A phenylalanine sits on a loop of the antitoxin HicB from Anaerobiospirillum thomasii, at one edge of a site that also takes in strands and a helix rich in methionine and acidic residues. Facing it is a helical minibinder of 92 residues.

The target, possibly one domain of the full protein: MGLLKHTNKNMDISDYLTYPAIIKENDGVFLVEIKNDGSCSKCFDTFYTEGVSLENAIAMAQDCILTMVDGLIKEREMVPGGKVDLQNKTHLITLKYHQAIKIMLRNLMIQERYRPVDICKKLNISSQKLNQILDLYKSTNIDDLAMCFDCINKPLKIGC

The starting binder: MDIDEFVRKVKRILKKLDVSDELKQLFQGILHLAYRFKRKKDKEERIATLKMYRRRKKKAREIIEELGNDDEKREELTELLEKFVEFIEKLR

Predicted complex (target, then binder):
């Protein structure tokens, strides 16, 4: 009798906090390649942008990740996490904590088959309020996010 | 055509044509710049974004021209790039 065991994958905030990127200067432009873990078949495993300086390229990379995330969310597709490459020198493009948590929540909603309307009903909030809570471009109260995680029976766990 | 529909078309064509990594880089960079241009309302940022877009467009056009005149791949990529131009001008 062979034991065939399927590994359950738990989402962790670290998967969405950091995306590795290669930044190279070419012809006065800083070209950016951002890697993801390839877990979404509907998106490229590498994202590309550019900047006019190293500092601008890092900012453009953050913006590029959010742009990819917005597109996947609109299509109700799982957002891929970052893929750490220990063999190459890469820049680590970090998102804000609220952004990573919102990506994780969106992925969990898809995984657990919760629609936004289901959250609104359970929490007795408007769709406008839920959209404000989940907005990637505006900070959100952590307690509001925690309510959403509780709503889908995936309590937010914070380690230290 | 809205930007999301256009982006889906671009992704489909790039996958269908199995283009080089360099062309993927250029078109994906242009996609990001288009979204950024739509989202950012600050005049200085919009001007900077347009300059980046024009540079990427010129490079993409040069690579596409190197694919040859009778290549169906070249013709489809040229048409796609021209649709980018039309789309960006509508976002002004």

Every structure and binding outcome here is computed, not measured. Each variant is compared with the baseline, the best design so far. Changes are always to the binder, and the residues they contact belong to the target.

## Positions 4, 36 and 55

Aspartate 4 forms a salt bridge with Lys74, arginine 36 bridges to Asp63 and rests on Met60, and arginine 55 touches Val29. Does predicted binding drop with aspartate 4 to lysine, arginine 36 to phenylalanine and arginine 55 to histidine?

Yes, steeply. The complex cannot be modelled reliably, perhaps because two charge pairs are removed at once.

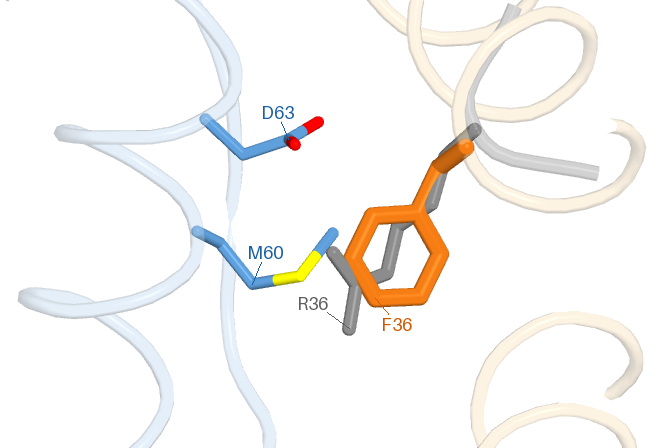
Arginine 36 to phenylalanine beside Met60 and Asp63, with the old side chain gray, the new one orange and target residues blue. Throughout, dashed lines are the polar contacts of just the one model drawn; a bond that most other predictions lack is treated as absent in the text.

## Positions 39 and 55

Arginine 39 pairs with Asp63, hydrogen-bonds to Thr67 and lies against Tyr137. Is predicted binding up, down or flat after arginine 39 to valine and arginine 55 to asparagine?

Down, with no dependable placement of the binder. Short, uncharged valine presumably cannot replace arginine's polar contacts.

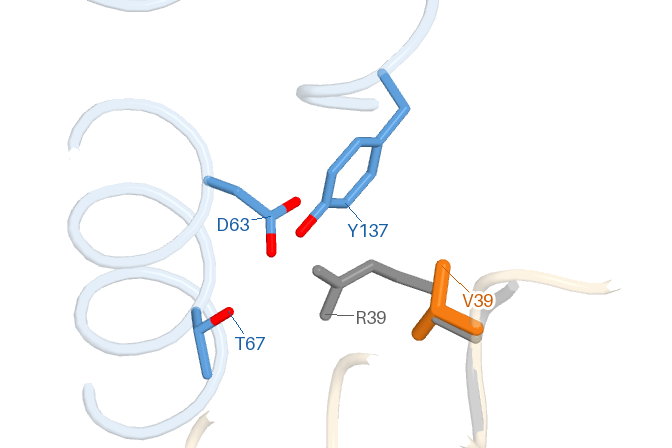
Arginine 39 to valine near Asp63, Thr67 and Tyr137, with the variant laid onto the earlier pose.

## Positions 32 and 36

Histidine 32 hydrogen-bonds to Thr49, Asp63 and the Cys64 backbone while nestling against Met60 and Thr67. Any predicted penalty from histidine 32 to asparagine with arginine 36 to methionine?

Yes, a large one, and the binding mode becomes uncertain. Asparagine can hydrogen-bond but probably fills less of this space, and methionine cannot pair with Asp63.

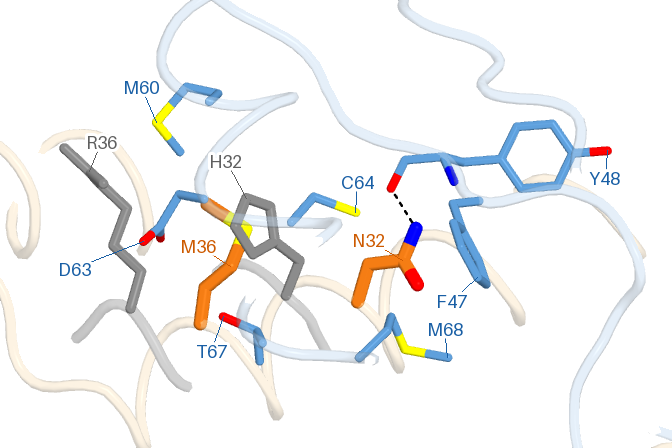
Histidine 32 to asparagine and arginine 36 to methionine near Met60, Asp63, Cys64 and Thr67.

## Positions 36 and 55

Is arginine 36 to leucine with arginine 55 to isoleucine, putting hydrophobic side chains by Met60 and Val29, expected to gain binding?

No, it loses, and no convincing complex emerges. Leucine might suit Met60 but offers Asp63 nothing.

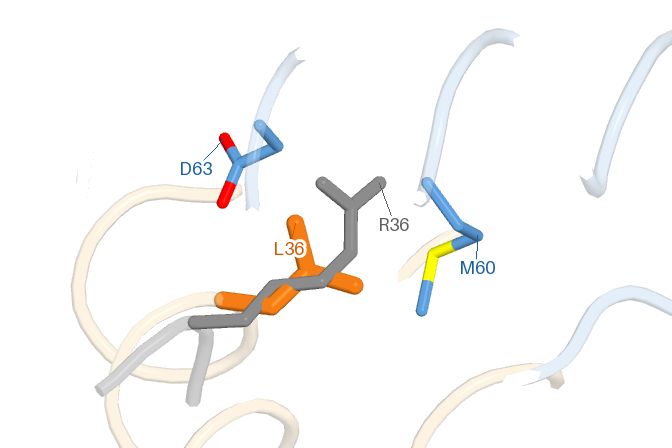
Arginine 36 to leucine beside Met60 and Asp63.

## Positions 24, 29 and 53

Glycine 29 grazes Tyr48, while lysine 24 and tyrosine 53 have no lasting contacts. Does modelled binding fall with lysine 24 to glutamine, glycine 29 to alanine and tyrosine 53 to phenylalanine?

No, it climbs sharply, and this becomes the baseline. The new glutamine and alanine brush Tyr48, the alanine also Thr49, and the phenylalanine stays clear. The binder's first helix picks up contacts with Thr67 and Lys74. These modest additions hardly explain the gain; alanine may steady the second helix, but no change is tested alone.

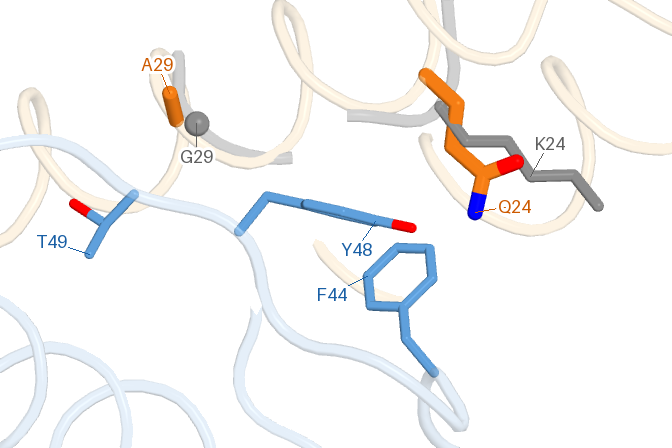
Glycine 29 to alanine and lysine 24 to glutamine near Phe44, Tyr48 and Thr49.

## Positions 4 and 31

Aspartate 4 now lies against Gly71, Lys74 and Glu75, and leucine 31 against Met68. Which way does predicted binding go after aspartate 4 to glutamate and leucine 31 to isoleucine?

Far down. Glutamate bridges to Lys74, but isoleucine loses Met68, and the first helix gives up contacts with Phe44 and Thr67. Even conservative changes in shape seem able to unsettle the fit.

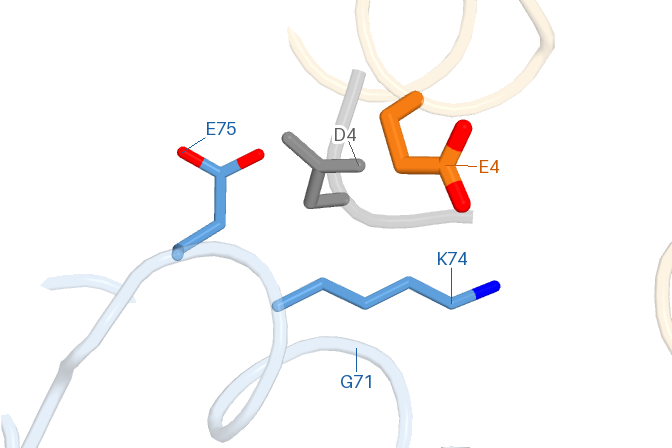
Aspartate 4 to glutamate near Gly71, Lys74 and Glu75.

## Positions 3, 24 and 35

Isoleucine 3 rests on Thr67 and Gly71, glutamine 24 skims Tyr48, and tyrosine 35 skims Thr67. Is there a predicted cost to isoleucine 3 to valine, glutamine 24 to phenylalanine and tyrosine 35 to methionine?

Yes. Phenylalanine meets Phe44 and Tyr48, and methionine settles on Thr67, but the smaller valine loses touch. Other first-helix contacts go too, which may outweigh the additions.

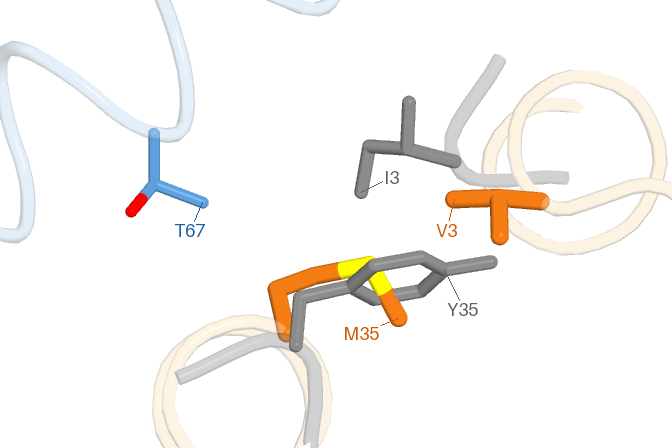
Isoleucine 3 to valine and tyrosine 35 to methionine near Thr67, with the old binder laid onto the new pose.

## Positions 31, 33 and 35

Leucine 31 sits on Met68, leucine 33 just reaches Met60, and tyrosine 35 just reaches Thr67. Should leucine 31 to methionine, leucine 33 to phenylalanine and tyrosine 35 to glutamate count as a predicted gain?

No, as a loss. Phenylalanine lies on Glu50 and Met60, and glutamate on Thr67, but methionine leaves Met68 and only brushes Phe44. That departure may hurt, as may adding an acid beside an acidic helix.

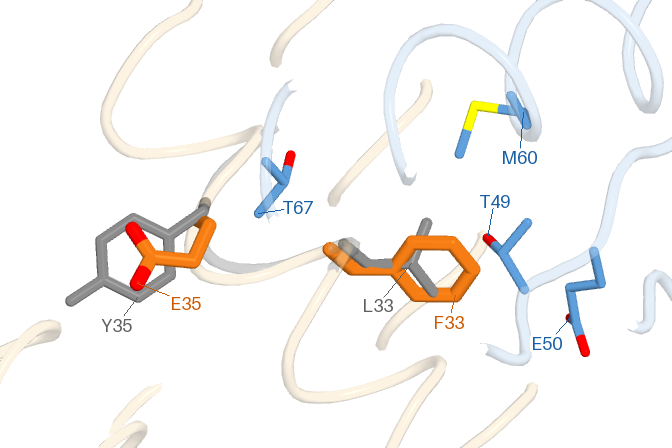
Leucine 33 to phenylalanine and tyrosine 35 to glutamate near Glu50, Met60 and Thr67.

## Positions 11 and 21

Lysine 11 hydrogen-bonds to the Ser41 and Cys43 backbone and leans on Phe44; aspartate 21 has no regular partner. Does computed binding drop with lysine 11 to phenylalanine and aspartate 21 to glutamate?

No, it rises, and both changes join the baseline. The ring fits against Cys43, Phe44, Phe47 and Met68, a hydrophobic patch that likely suits it better than a charged side chain. Glutamate may also contribute, hydrogen-bonding to Tyr48 despite approaching the like-charged Glu33.

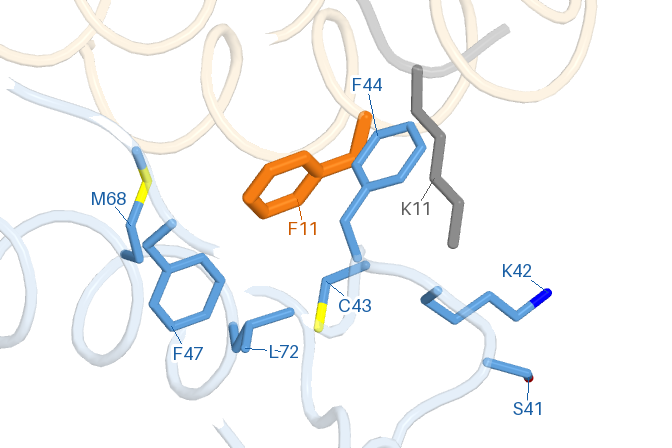
Lysine 11 to phenylalanine near Cys43, Phe44, Phe47 and Met68.

## Positions 15, 39 and 52

Lysine 15 hydrogen-bonds to the Cys43 backbone and touches Phe44, arginine 39 now rests on Tyr137, and methionine 52 on Glu50. Up, down or flat: predicted binding after lysine 15 to leucine, arginine 39 to lysine and methionine 52 to phenylalanine?

Sharply down. Leucine shifts to Lys42 and Glu75, lysine lets go of Tyr137, and phenylalanine moves to the target's Val52. Leucine's side chain cannot hydrogen-bond, which may free the first helix to slide.

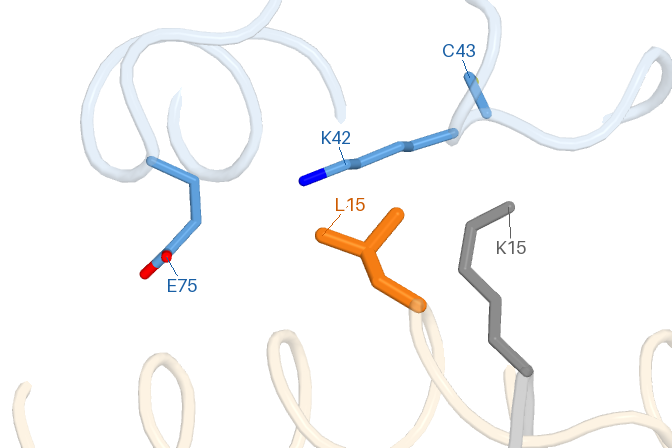
Lysine 15 to leucine near Lys42, Cys43 and Glu75, with the old binder laid onto the new pose.

## Positions 24, 28 and 36

Glutamine 24 lies on Phe44 and Tyr48, glutamine 28 hydrogen-bonds to the Thr46 and Tyr48 backbone, and arginine 36 pairs with Asp63. Any modelled penalty for glutamine 24 to glycine, glutamine 28 to leucine and arginine 36 to glycine?

Yes, a heavy one. Leucine touches Phe44 and Met68 without those hydrogen bonds, the glycines make only faint contact, and the binder's Phe11 slips off much of its patch. Two glycines may also loosen the helix.

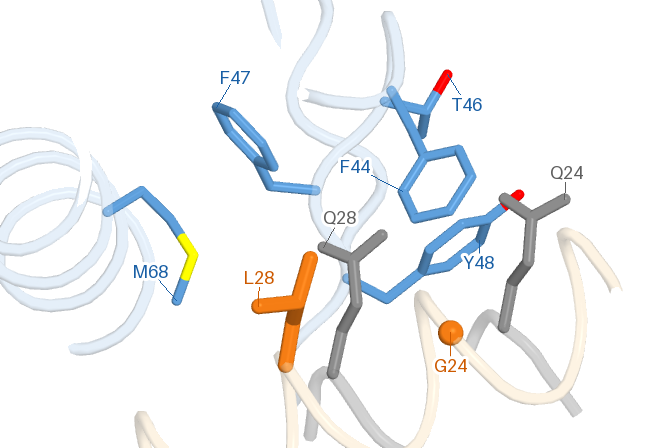
Glutamine 28 to leucine and glutamine 24 to glycine near Phe44, Thr46, Tyr48 and Met68.

## Positions 32 and 56

Histidine 32 retains its network around Thr49 and Asp63, and arginine 56 bridges to Glu50. Do histidine 32 to lysine and arginine 56 to asparagine improve predicted binding?

No, it falls far, leaving no trustworthy arrangement. Flexible lysine probably cannot match the ring's several hydrogen bonds, and asparagine has no charge for Glu50.

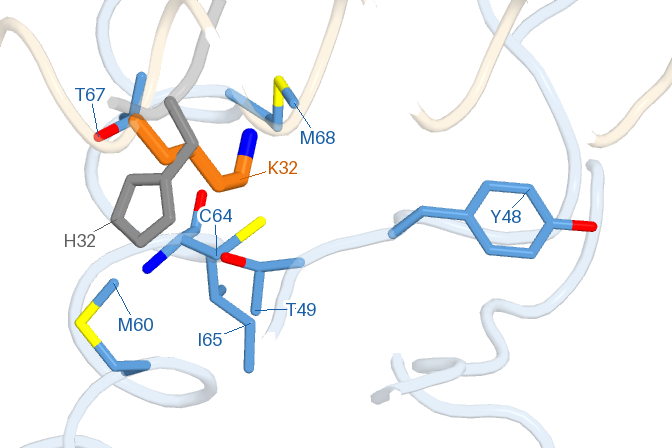
Histidine 32 to lysine near Thr49, Met60, Cys64 and Thr67, with the variant laid onto the earlier pose.

## Positions 11 and 55

Phenylalanine 11 covers the patch around Phe47, and arginine 55 now pairs with Glu50. Does predicted binding suffer from phenylalanine 11 to aspartate and arginine 55 to glutamate?

Yes, badly. Aspartate keeps only Phe44, and glutamate disengages. An acid likely fits neither a hydrophobic patch nor a spot facing Glu50.

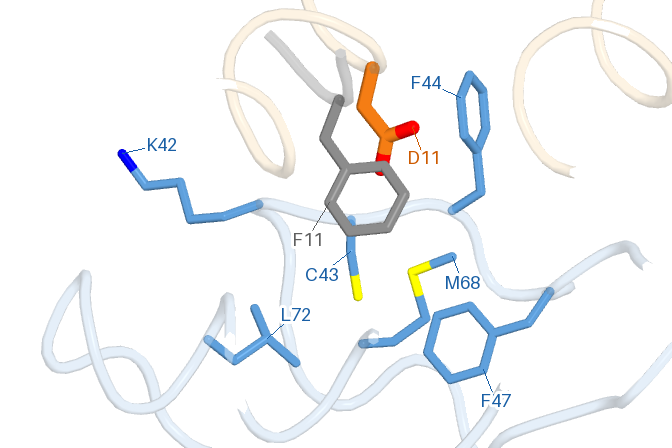
Phenylalanine 11 to aspartate near Phe44, Phe47 and Met68.

## Positions 11 and 39

Where does predicted binding move after phenylalanine 11 to threonine and arginine 39 to lysine, at the hydrophobic patch and Tyr137 respectively?

Down. Threonine touches Lys42, Cys43 and Phe44, but seems too short for Phe47 and Met68. Lysine scarcely reaches Tyr137.

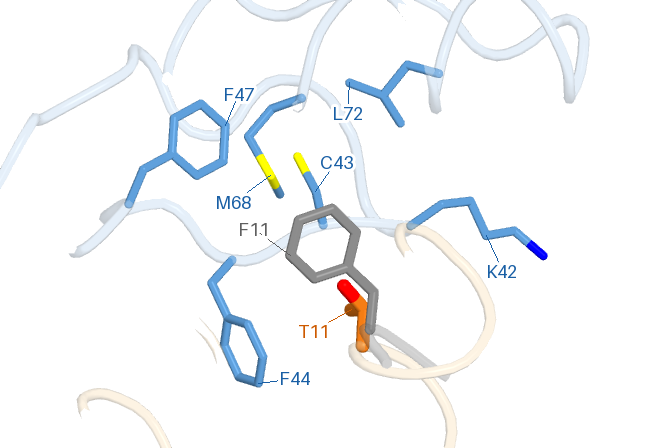
Phenylalanine 11 to threonine near Lys42, Cys43, Phe44, Phe47 and Met68.

## Positions 4, 28 and 39

Aspartate 4 pairs with Lys74, glutamine 28 grips the strand backbone, and arginine 39 touches Tyr137. Any expected cost from aspartate 4 to asparagine, glutamine 28 to isoleucine and arginine 39 to glutamate?

Yes, a large one. Asparagine meets Lys74 without a salt bridge, isoleucine touches only Phe44, and glutamate holds nothing. The lost polar contacts are a plausible cause.

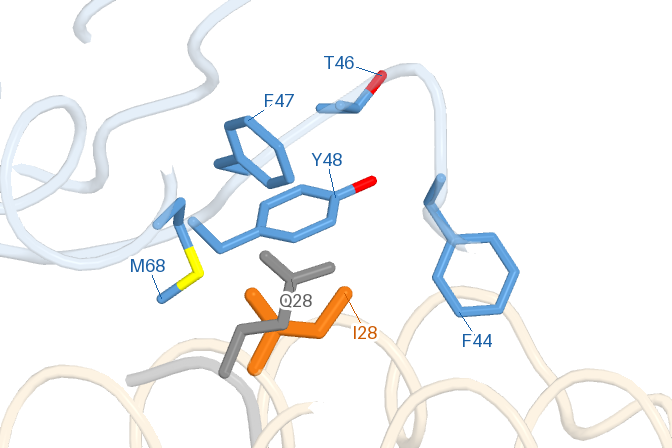
Glutamine 28 to isoleucine near Phe44, Thr46, Tyr48 and Met68.

## Positions 11, 29 and 56

Phenylalanine 11 occupies its patch, alanine 29 brushes Tyr48 and Thr49, and arginine 56 pairs with Glu50. Is a gain predicted for phenylalanine 11 to glutamine, alanine 29 to glutamine and arginine 56 to methionine?

No, a large loss. The binder's Gln29 adds a hydrogen bond to Glu50, but its Gln11 leaves the target, and methionine touches Glu50 without pairing charges. One new bond apparently cannot cover both losses.

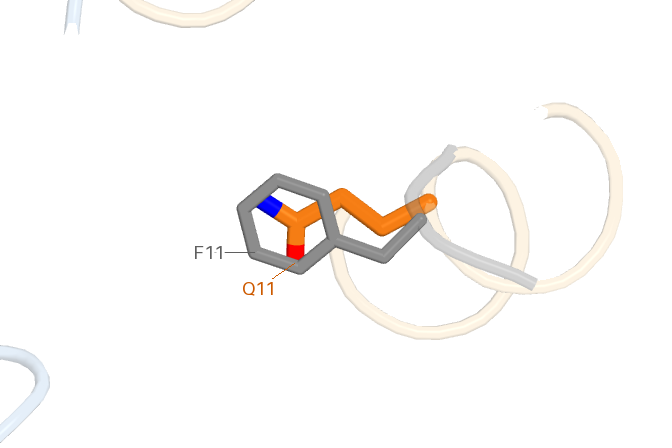
Phenylalanine 11 to glutamine, with the old binder laid onto the new pose and no target residue close enough to draw.

## Positions 14, 39 and 55

Leucine 14 leans on Phe44, arginine 39 on Tyr137, and arginine 55 bridges to Glu50. Does modelled binding drop with leucine 14 to serine, arginine 39 to tryptophan and arginine 55 to methionine?

Yes, greatly, and the binder's position becomes uncertain. Serine offers Phe44 little surface, methionine lacks the charge, and tryptophan may be too bulky.

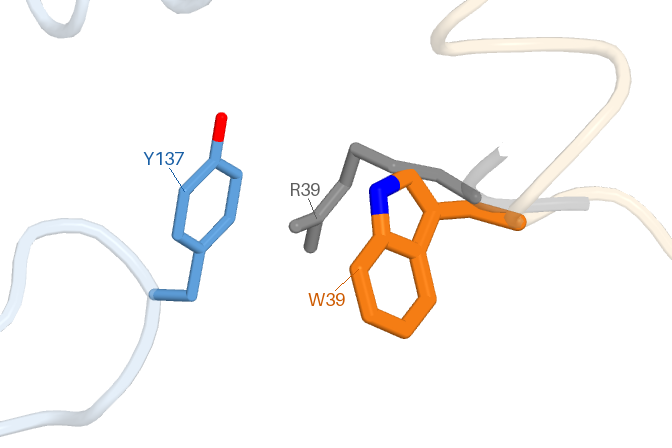
Arginine 39 to tryptophan beside Tyr137.

## Positions 36 and 56

Arginine 36 pairs with Asp63, and arginine 56 with Glu50. Is predicted binding higher, lower or unchanged after arginine 36 to glutamine and arginine 56 to lysine?

Much lower. Glutamine keeps Met60 and hydrogen-bonds to Asp63, while lysine preserves the Glu50 bridge. Losing the charge at 36 may matter, as may shifted first-helix contacts, but the contacts explain the size of the drop poorly.

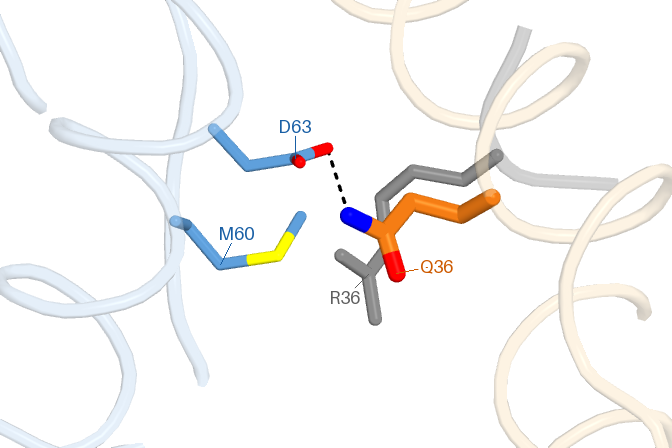
Arginine 36 to glutamine beside Met60 and Asp63.

## What this target wants

The best design carries lysine 11 to phenylalanine, aspartate 21 to glutamate, lysine 24 to glutamine, glycine 29 to alanine and tyrosine 53 to phenylalanine. It is predicted to bind far better than the start, with a confidently modelled interface.

Its sequence: MDIDEFVRKVFRILKKLDVSEELQQLFQAILHLAYRFKRKKDKEERIATLKMFRRRKKKAREIIEELGNDDEKREELTELLEKFVEFIEKLR

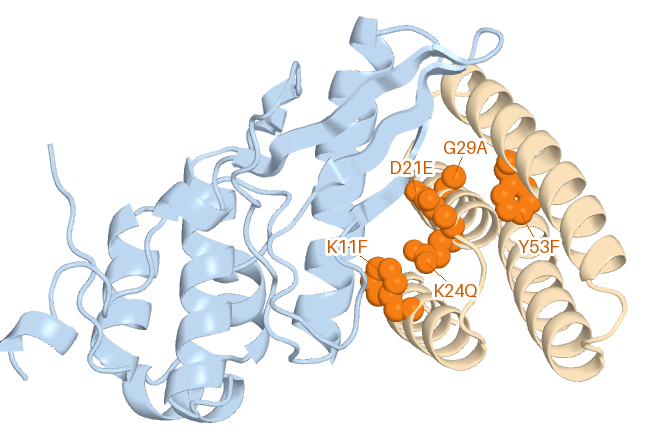
The whole final complex, with the target pale blue, the binder pale orange and side chains that differ from the start as orange spheres.

Since changes came in groups, single-position preferences are inferences. The predictions favor a large hydrophobic ring at binder position 11 against Cys43, Phe44, Phe47 and Met68, supported by leucines at 14 and 31. They favor precise hydrogen bonding from the binder's Lys15 and Gln28 to the target backbone, and from its His32 to Thr49, Asp63 and Cys64.

Around these, the models prefer arginine at 36 for Asp63, at 55 and 56 for Glu50, and at 39 beside Tyr137, with the binder's Asp4 and Arg8 pairing with Lys74 and Glu75. They disfavor small or polar side chains at 11, glycines in the second helix, acids facing the target's acids, and trading salt bridges or backbone hydrogen bonds for hydrophobic contact alone.